Engineer: How does a nanobody grip a surface where aromatic rings lie among charged side chains, and covering a charge can cost more than covering a ring gains? That is the problem posed by this site on a bacterial DUF402 domain-containing protein.

The target sequence is: MLTKDDRERVIRHAPILRFDEREPFMPVKVGVEVFRKPERSPSFPRIVDVPQNASYTVEYAIWWDWDIQHLYELEHVWISVDGEDKVVNVEASWHGTYRRFPFWKEEEGHPVLYSQPGKHALAFDPREFPVMDTIEACTSQAGSMGLLVKDFFVKEFPAKTKDLDRAVESYLKAKAFQPTFKFEKVYRFPDDAFMNWHELKEYIPKRVREIVNQLSLQKQK

The starting nanobody is: EVQLVESGGGLVQAGGSLRLFCAASGFTSSDDIVAWLRQAPGKRREWVALILGSGRTLYADSVKDRFTISRDNAKNTVSLQMNSLKPEDTAIYFCARFPVGGSPLWGQGTQVTVSS

Folding the sequences together gives this model.
């Protein structure tokens, strides 16, 4: 549960996300954790840094339901803030690990991050994205990975079956799109989007089962 | 322990050229982002040029078409070719590496002074 002060810190510095104009998936929920010293993340395999020039780091675990290739999408952002309420560090998850941004843009204390079309990997500059691989993921490879079961959720998730993967693929093929690489769709988290990680961790398996049930009803018709 | 050492700085007249080098003394990954940044007197450190793990290069608008970053992974070096230098390019230039899953590494800096 977030304290009032921590909630204000989370809202004040939450990242602004810029999406491709045709992006079909927006964030659904955000789990957060505030770190005042280096500690192990409850949701990502790292020790979260609090640099010497920072008072705290906020971890944002951003849940989308979907990426264009699979059911399940969780990406992390870490934002470190100093004693004068200035952002001094931004990091994001990157293909199973994490990296520090060498620079970032800000709008009124909010770092601006770019979301890879369909895949939602977060970048400091949209020129980082591999254009042809991104197009392929959003078009010919839409839905190709079915349900993604992370080790963290293996006991709580529904079984990954061929029938389920085909249902996921059918759904995501209908969402396939040609990226424009024009990042004009701006997303700002509403003030009530934030919950602690424990709440999000309980939400994710319930949501995935809900989606699986919805897909089963559609298949029957 | 990885150390970064910059070289090639100095005094040059406006319109001239310099080439900076950054050498790493230990293991580095070709996946690292390698950047040149600069800090003019009384100003904040700003990025100048960087090269991604993919080899793609990015430049600040103020130096685009005048500066070129290149990497030699076999020699663990990165260079910055600076052409058409202006007095506003006067700064301490720093090499930095941004590894995946780790903290940035910084060099000590090398002074570039462009006289009018």
């Amino acid at each position: 549960m977030l304290t009032k002060d921590d909630r204000e810190r989370v809202i004040r510095h939450a990242p602004i996300l810029r999406f491709d104009e045709r992006e079909p998936f927006m964030p659904v929920k955000v789990g957060v954790e505030v770190f005042r010293k280096p500690e192990r993340s409850p949701s990502f395999p790292r020790i979260v840094d609090v640099p010497q020039n920072a008072s705290y780091t906020v971890e944002y675990a951003i849940w989308w339901d979907w990426d264009i290739q699979h059911l399940y999408e969780l990406e992390h952002v870490w934002i470190s803030v100093d004693g004068e309420d200035k952002v001094v560090n931004v990091e994001a998850s990157w293909h199973g690990t994490y990296r520090r941004f060498p620079f970032w843009k800000e709008e009124e204390g909010h770092p601006v991050l770019y979301s890879q079309p369909g895949k939602h990997a977060l970048a400091f500059d949209p020129r980082e994205f591999p254009v042809m691989d991104t197009i392929e993921a959003c078009t010919s490879q839409a839905g190709s990975m079915g349900l993604l079961v992370k080790d963290f959720f293996v006991k709580e998730f529904p079984a990954k079956t061929k029938d389920l993967d085909r249902a996921v693929e059918s759904y995501l093929k209908a969402k396939a799109f040609q990226p424009t690489f024009k990042f004009e769709k701006v997303y700002r988290f509403p003030d009530d989007a934030f919950m602690n990680w424990h709440e999000l961790k309980e939400y994710i398996p319930k949501r995935v089962r809900e989606i699986v049930n919805q897909l089963s009803l559609q298949k029957q018709k | 322990e990885v150390q970064l050492v910059e070289s090639g700085g100095g005094l040059v007249q406006a319109g001239g050229s310099l080439r900076l080098f950054c050498a790493a003394s230990g293991f580095t990954s070709s996946d690292d982002i390698v950047a040149w940044l600069r800090q003019a007197p009384g100003k904040r450190r700003e990025w100048v040029a960087l090269i991604l793990g993919s080899g793609r290069t990015l430049y600040a608008d103020s130096v685009k078409d005048r500066f070129t970053i290149s990497r030699d992974n076999a020699k663990n070096t990165v260079s910055l070719q600076m052409n058409s230098l202006k007095p506003e390019d006067t700064a301490i230039y720093f090499c930095a590496r941004f590894p995946v899953g780790g903290s940035p590494l910084w060099g000590q800096g090398t002074q570039v002074t462009v006289s009018s």

Analyst: All structures and binding effects here are computed, not measured. Numbering runs sequentially along each chain, without an antibody scheme. Edits are always to the binder, and each variant is built on and compared with the reference, the best design so far.

Engineer: Leu52 in CDR2 rests against target Glu128. In CDR3, Phe98 meets target Pro102 and Gly102 grazes target Tyr98. Does Leu52Lys + Phe98Met + Gly102Tyr leave binding unchanged?

Analyst: No, predicted binding drops sharply, and no reliable complex emerges. A new charge, a lost ring and added bulk arrive together, so the cause cannot be singled out.

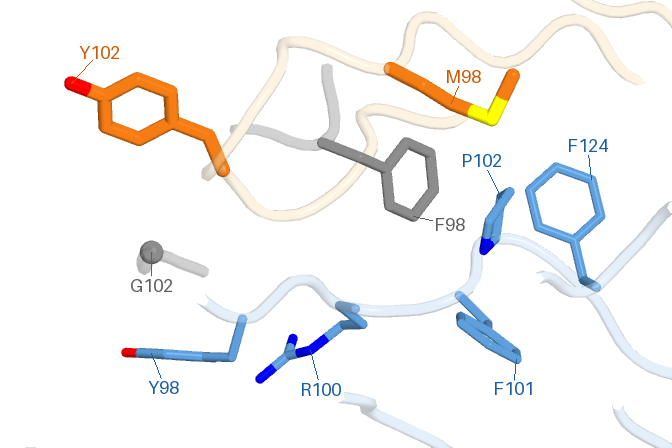
Phe98Met and Gly102Tyr near target Tyr98, Pro102 and Phe124, with old side chains gray, new ones orange and target residues blue. In every panel, a dashed line is a polar contact in that particular model; the text follows the consensus of the predictions, so the two can differ.

Engineer: With Gly102Ser alone, at that glancing contact with target Tyr98, does the binder become less sticky?

Analyst: No, it is predicted to be about equally sticky. Serine also just brushes Tyr98, suggesting room for a small side chain, and binder Leu50 picks up target Pro102. The reference stays.

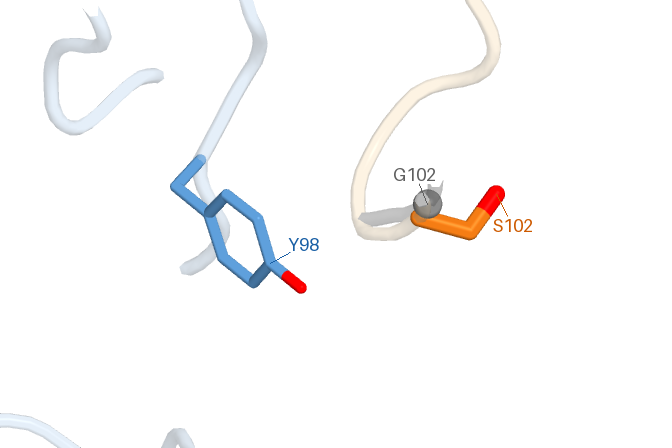
Gly102Ser beside target Tyr98.

Engineer: Leu50 in CDR2 lies against target Phe103 and Phe124. Would Leu50Tyr be an upgrade?

Analyst: No, a large predicted downgrade, with no dependable pose. Tyrosine is bigger and carries a hydroxyl, which this particular set of neighbors may not accommodate.

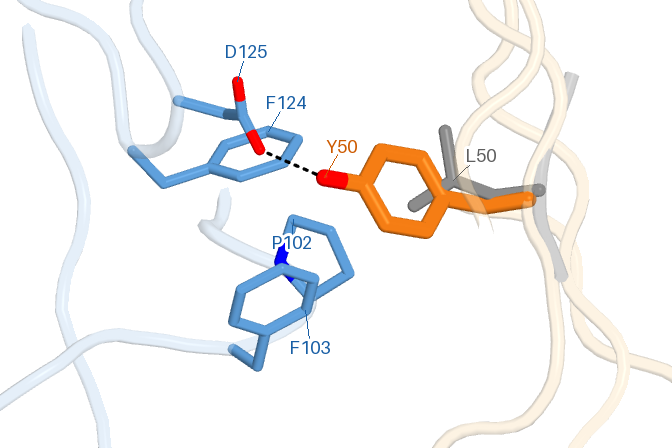
Leu50Tyr with target Pro102, Phe103, Phe124 and Asp125.

Engineer: Besides Leu50 on the target's phenylalanines and Leu52 on its Glu128, CDR2 places Leu58 against target Asp125 and Arg127. Is Leu50Arg + Leu52Asn + Leu58Asp worse than the reference?

Analyst: Yes, far worse in the prediction, which finds no convincing placement. Making all three leucines polar probably strips away too much nonpolar surface, though no single edit can be blamed.

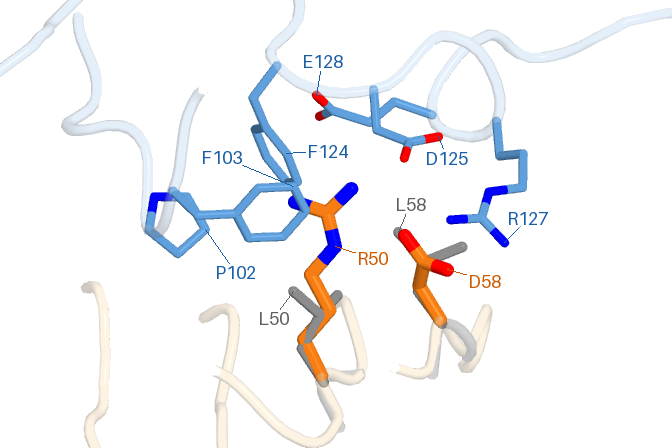
Leu50Arg and Leu58Asp laid onto the earlier design's pose, near target Phe103, Phe124, Asp125 and Arg127.

Engineer: Take just Leu58, against target Asp125 and Arg127. Does Leu58Ser help or hurt?

Analyst: It hurts predicted binding badly, leaving the pose uncertain. Serine plausibly gives up leucine's packing without offering a charge to pair with the arginine.

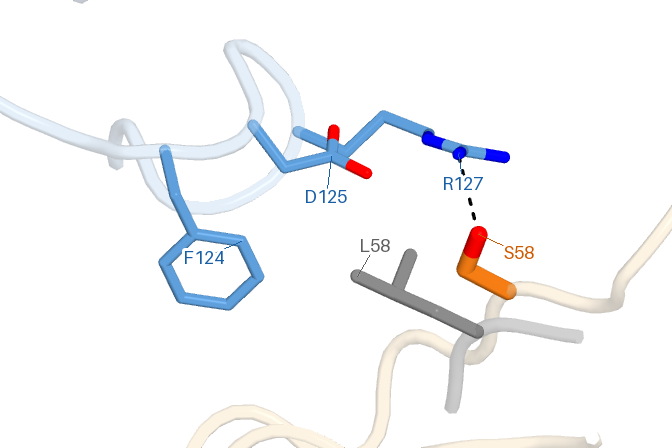
Leu58Ser near target Phe124, Asp125 and Arg127.

Engineer: Gly101 in CDR3 hydrogen-bonds through its backbone to target Tyr98, including a main-chain pairing. How does Gly101Thr rank against the reference?

Analyst: The reference is expected to bind far more strongly, and the variant has no trustworthy pose. Glycine allows close approach and unusual backbone angles, either of which a branched threonine could prevent.

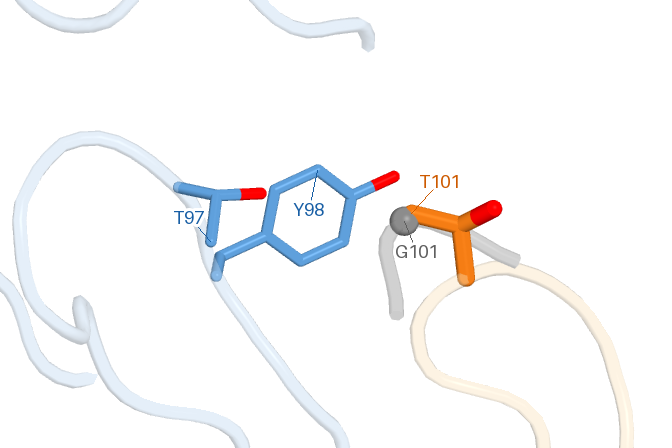
Gly101Thr beside target Thr97 and Tyr98.

Engineer: Back in CDR2, Leu50 meets target Phe103 and Phe124, Leu52 meets Glu128, and Leu58 meets Asp125 and Arg127. Does Leu50Ile + Leu52Ile + Leu58Glu leave binding unchanged?

Analyst: No, computed binding falls steeply, without a settled complex. Isoleucine branches closer to the backbone than leucine, so shape may matter, but the glutamate could equally be responsible.

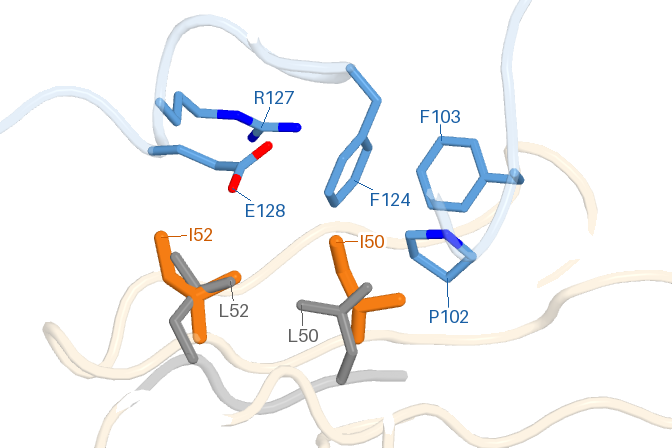
Leu50Ile and Leu52Ile near target Phe103, Phe124, Arg127 and Glu128.

Engineer: Ile33 in CDR1 touches target Pro102 and Phe124. Arg56 in CDR2 lies along target Arg127 and hydrogen-bonds to its backbone, while Pro104 in CDR3 meets target Arg100. Is Ile33Arg + Arg56Ile + Pro104Arg less sticky?

Analyst: Yes, it is predicted to be less sticky. Binder Arg33 gains a salt bridge to target Glu128 and a hydrogen bond to the target's Arg100 backbone, but sits close to target Arg99. Binder Arg104 presses against target Arg100, and Ile56 only skims target Arg127. Repulsion between arginines may outweigh the gains, though the edits are not separated.

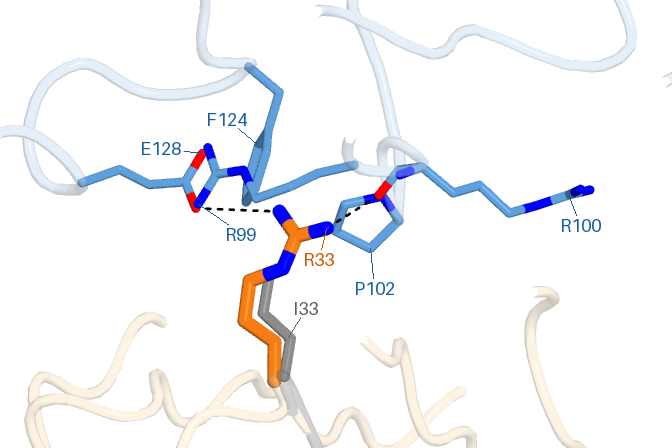
Ile33Arg among target Arg99, Arg100, Phe124 and Glu128.

Engineer: Ile33 has those contacts with target Pro102 and Phe124, Gly53 in CDR2 has no consistent partner, and Ser103 in CDR3 grazes target Arg100. Would Ile33Pro + Gly53Pro + Ser103Pro be an upgrade?

Analyst: No, a predicted downgrade. None of the prolines keeps a steady hold on the target. Lost packing at position 33 or constrained loop backbones could explain it.

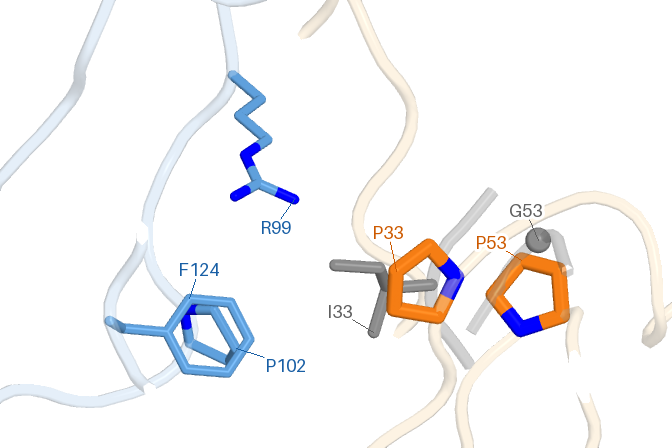
Ile33Pro and Gly53Pro, shown with target Arg99, Pro102 and Phe124.

Engineer: Binder Phe98 rests on target Pro102. Is Phe98Thr worse than the reference?

Analyst: Yes, predicted binding is much worse, with no credible pose. Aromatic faces pack well against proline rings, and threonine is probably too small to substitute.

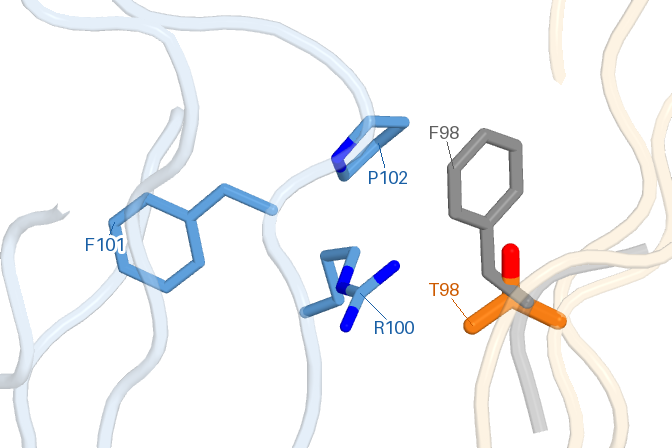
Phe98Thr near target Arg100, Phe101 and Pro102.

Engineer: At that same contact with target Pro102, does Phe98Lys help or hurt?

Analyst: It hurts heavily in the prediction, and the pose is again unresolved. Lysine has length but no flat face, and it brings positive charge toward the target's arginines. The ring seems to matter, and the starting design remains the reference.

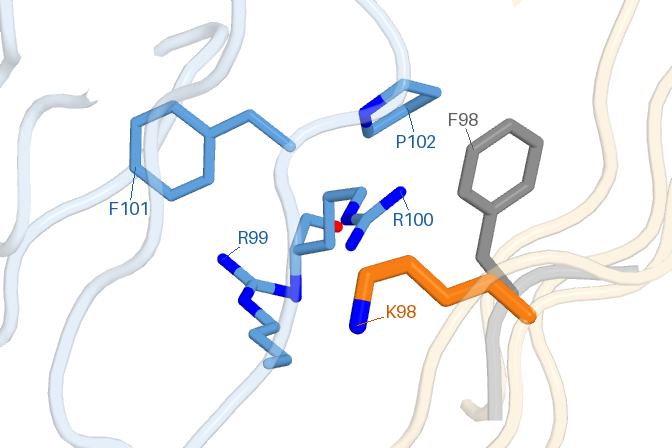
Phe98Lys laid onto the earlier design's pose, near target Arg99, Arg100, Phe101 and Pro102.

Engineer: Arg56 lies along target Arg127 and hydrogen-bonds to its backbone. How does Arg56Ile alone rank against the reference?

Analyst: The variant appears stronger in the prediction and becomes the reference. Ile56 gives up the hydrogen bond but still packs against Arg127. Binder Leu50 gains target Pro102, and binder Phe98 gains target Arg100. Removing a positive charge beside an arginine likely pays for the lost bond, which suggests the earlier combination suffered from its other edits.

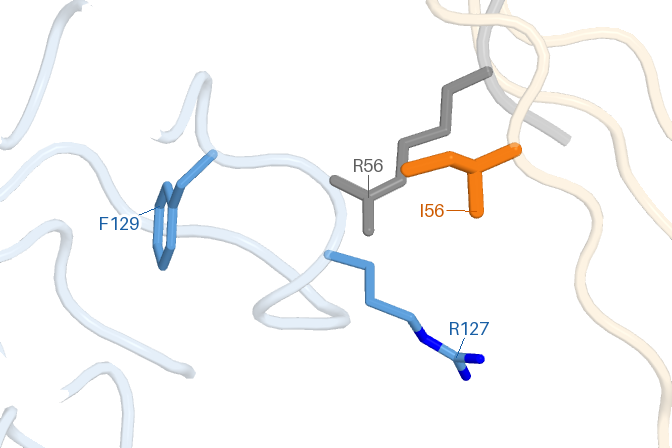
Arg56Ile with target Arg127 and Phe129.

Engineer: In this reference, Val100 in CDR3 contacts target Trp94 and Thr97. Does Val100Leu leave binding unchanged?

Analyst: No, predicted binding goes up, and the edit is kept. Leucine holds those contacts and also reaches target Arg99, while binder Gly101 gains a backbone hydrogen bond to target Thr97. The longer side chain seems to seat the loop more snugly.

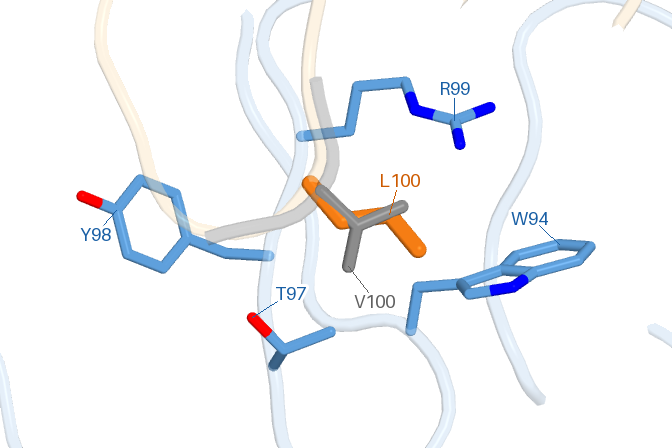
Val100Leu among target Trp94, Thr97, Tyr98 and Arg99.

Engineer: Leu50 now touches target Pro102, Phe103 and Phe124, Leu58 meets target Asp125 and Arg127, and Gly102 grazes target Tyr98. With Leu50Tyr + Leu58Asp + Gly102Ser, does the binder become less sticky?

Analyst: No, it is predicted to become stickier, and all three edits carry forward. Tyr50 leaves Pro102 but keeps the phenylalanines, and packs against and hydrogen-bonds to Asp125. Asp58 forms a salt bridge with Arg127, despite the like charge of Asp125 nearby. Ser102 still only brushes Tyr98. Elsewhere, framework Arg44 pairs with target Glu84, and binder Phe98 reaches target Arg99.

Engineer: Yet Leu50Tyr alone was a large predicted loss.

Analyst: On the starting design, yes. The smaller residue at 58 may make room for tyrosine, or the edits already adopted may steady the complex. No variant separates these explanations.

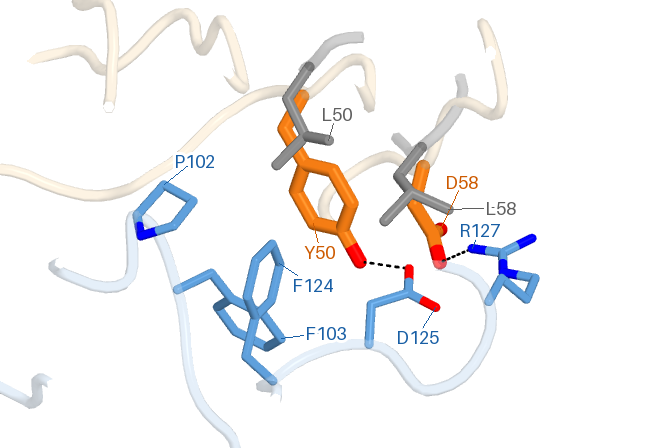
Leu50Tyr and Leu58Asp near target Phe103, Phe124, Asp125 and Arg127.

Engineer: Ile56 sits against target Arg127. Would Ile56His be an upgrade?

Analyst: No, the prediction is more of a wash, so isoleucine stays. Histidine also packs against Arg127. Binder Leu52 gains target Phe124 and Asp125, and binder Ser54 hydrogen-bonds to the Arg127 backbone. However, Asp58 loses its salt bridge and Tyr50 its packing against Asp125. The changes appear to cancel.

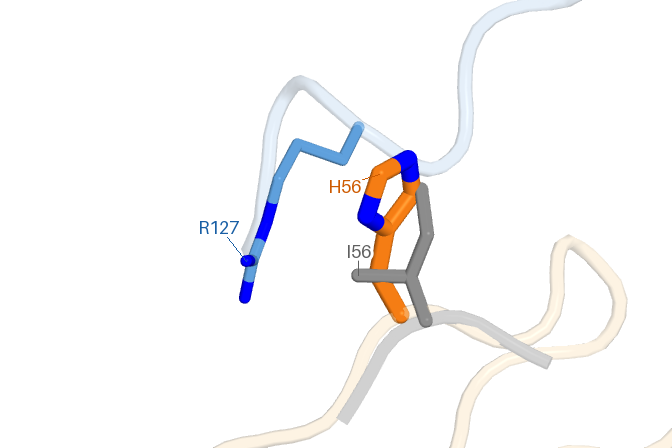
Ile56His beside target Arg127.

Engineer: In CDR1, Asp31 now makes a backbone hydrogen bond with target Arg99, and Ile33 touches target Arg99 and Phe124. Binder Phe98 spans target Arg99 through Pro102, with its own backbone hydrogen bond to Arg99. Is Asp31Ile + Ile33Val + Phe98Leu worse than the reference?

Analyst: Yes, far worse by prediction. Ile31 loses steady contact, Val33 keeps only Phe124, and Leu98 packs only against Arg99 and Pro102. Those hydrogen bonds disappear, as does the salt bridge from binder Arg44 to target Glu84. Losing the ring fits the earlier results at 98, but any of the edits may contribute.

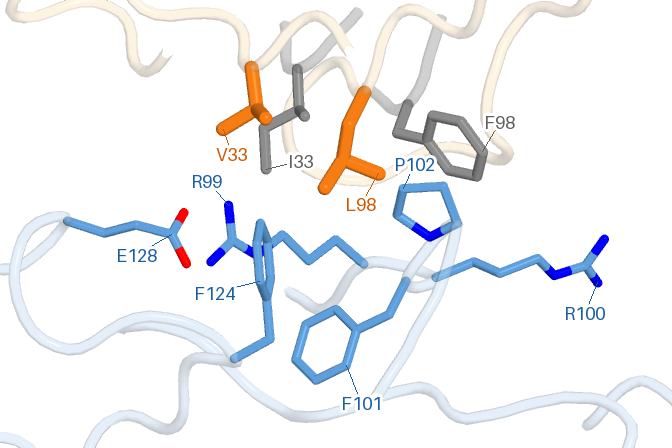
Phe98Leu and Ile33Val near target Arg99, Arg100, Phe101, Pro102 and Phe124.

Engineer: Which design is best overall?

Analyst: The one carrying Leu50Tyr + Arg56Ile + Leu58Asp + Val100Leu + Gly102Ser. It is predicted to bind far better than the start, with a confidently modelled interface.

Its sequence is: EVQLVESGGGLVQAGGSLRLFCAASGFTSSDDIVAWLRQAPGKRREWVAYILGSGITDYADSVKDRFTISRDNAKNTVSLQMNSLKPEDTAIYFCARFPLGSSPLWGQGTQVTVSS

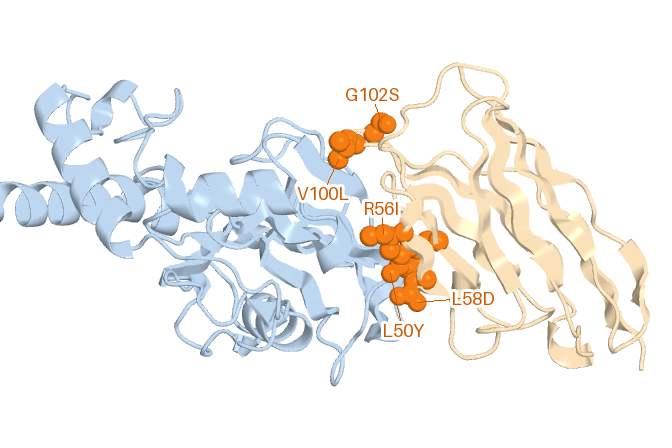
The whole final complex, with the target pale blue, the binder pale orange and side chains that differ from the start as orange spheres.

Engineer: So what does this target want from a binder?

Analyst: In CDR3, the predictions favor phenylalanine at 98 across target Arg99 to Pro102, leucine at 100 against target Trp94, and glycine at 101 for backbone bonding with target Thr97 and Tyr98. Position 102 tolerates glycine or serine.

In CDR2, they favor uncharged isoleucine or histidine at 56 beside target Arg127. Tyr50 and Asp58 suit the target's Asp125 and Arg127, but are supported only together, in the improved background.

The favored design also keeps Ile33 and Trp47 against target Phe124 and Phe103 respectively, Leu52 against target Arg127 and Glu128, Pro104 against target Arg100, Asp31 bonded to target Arg99, and Arg44 paired with target Asp82 and Glu84. None of these binder positions is tested alone.

The predictions argue against extra positive charge beside the target's arginines, losing the ring at 98, branching at 101, adding several prolines at once, or making the CDR2 leucines polar all together.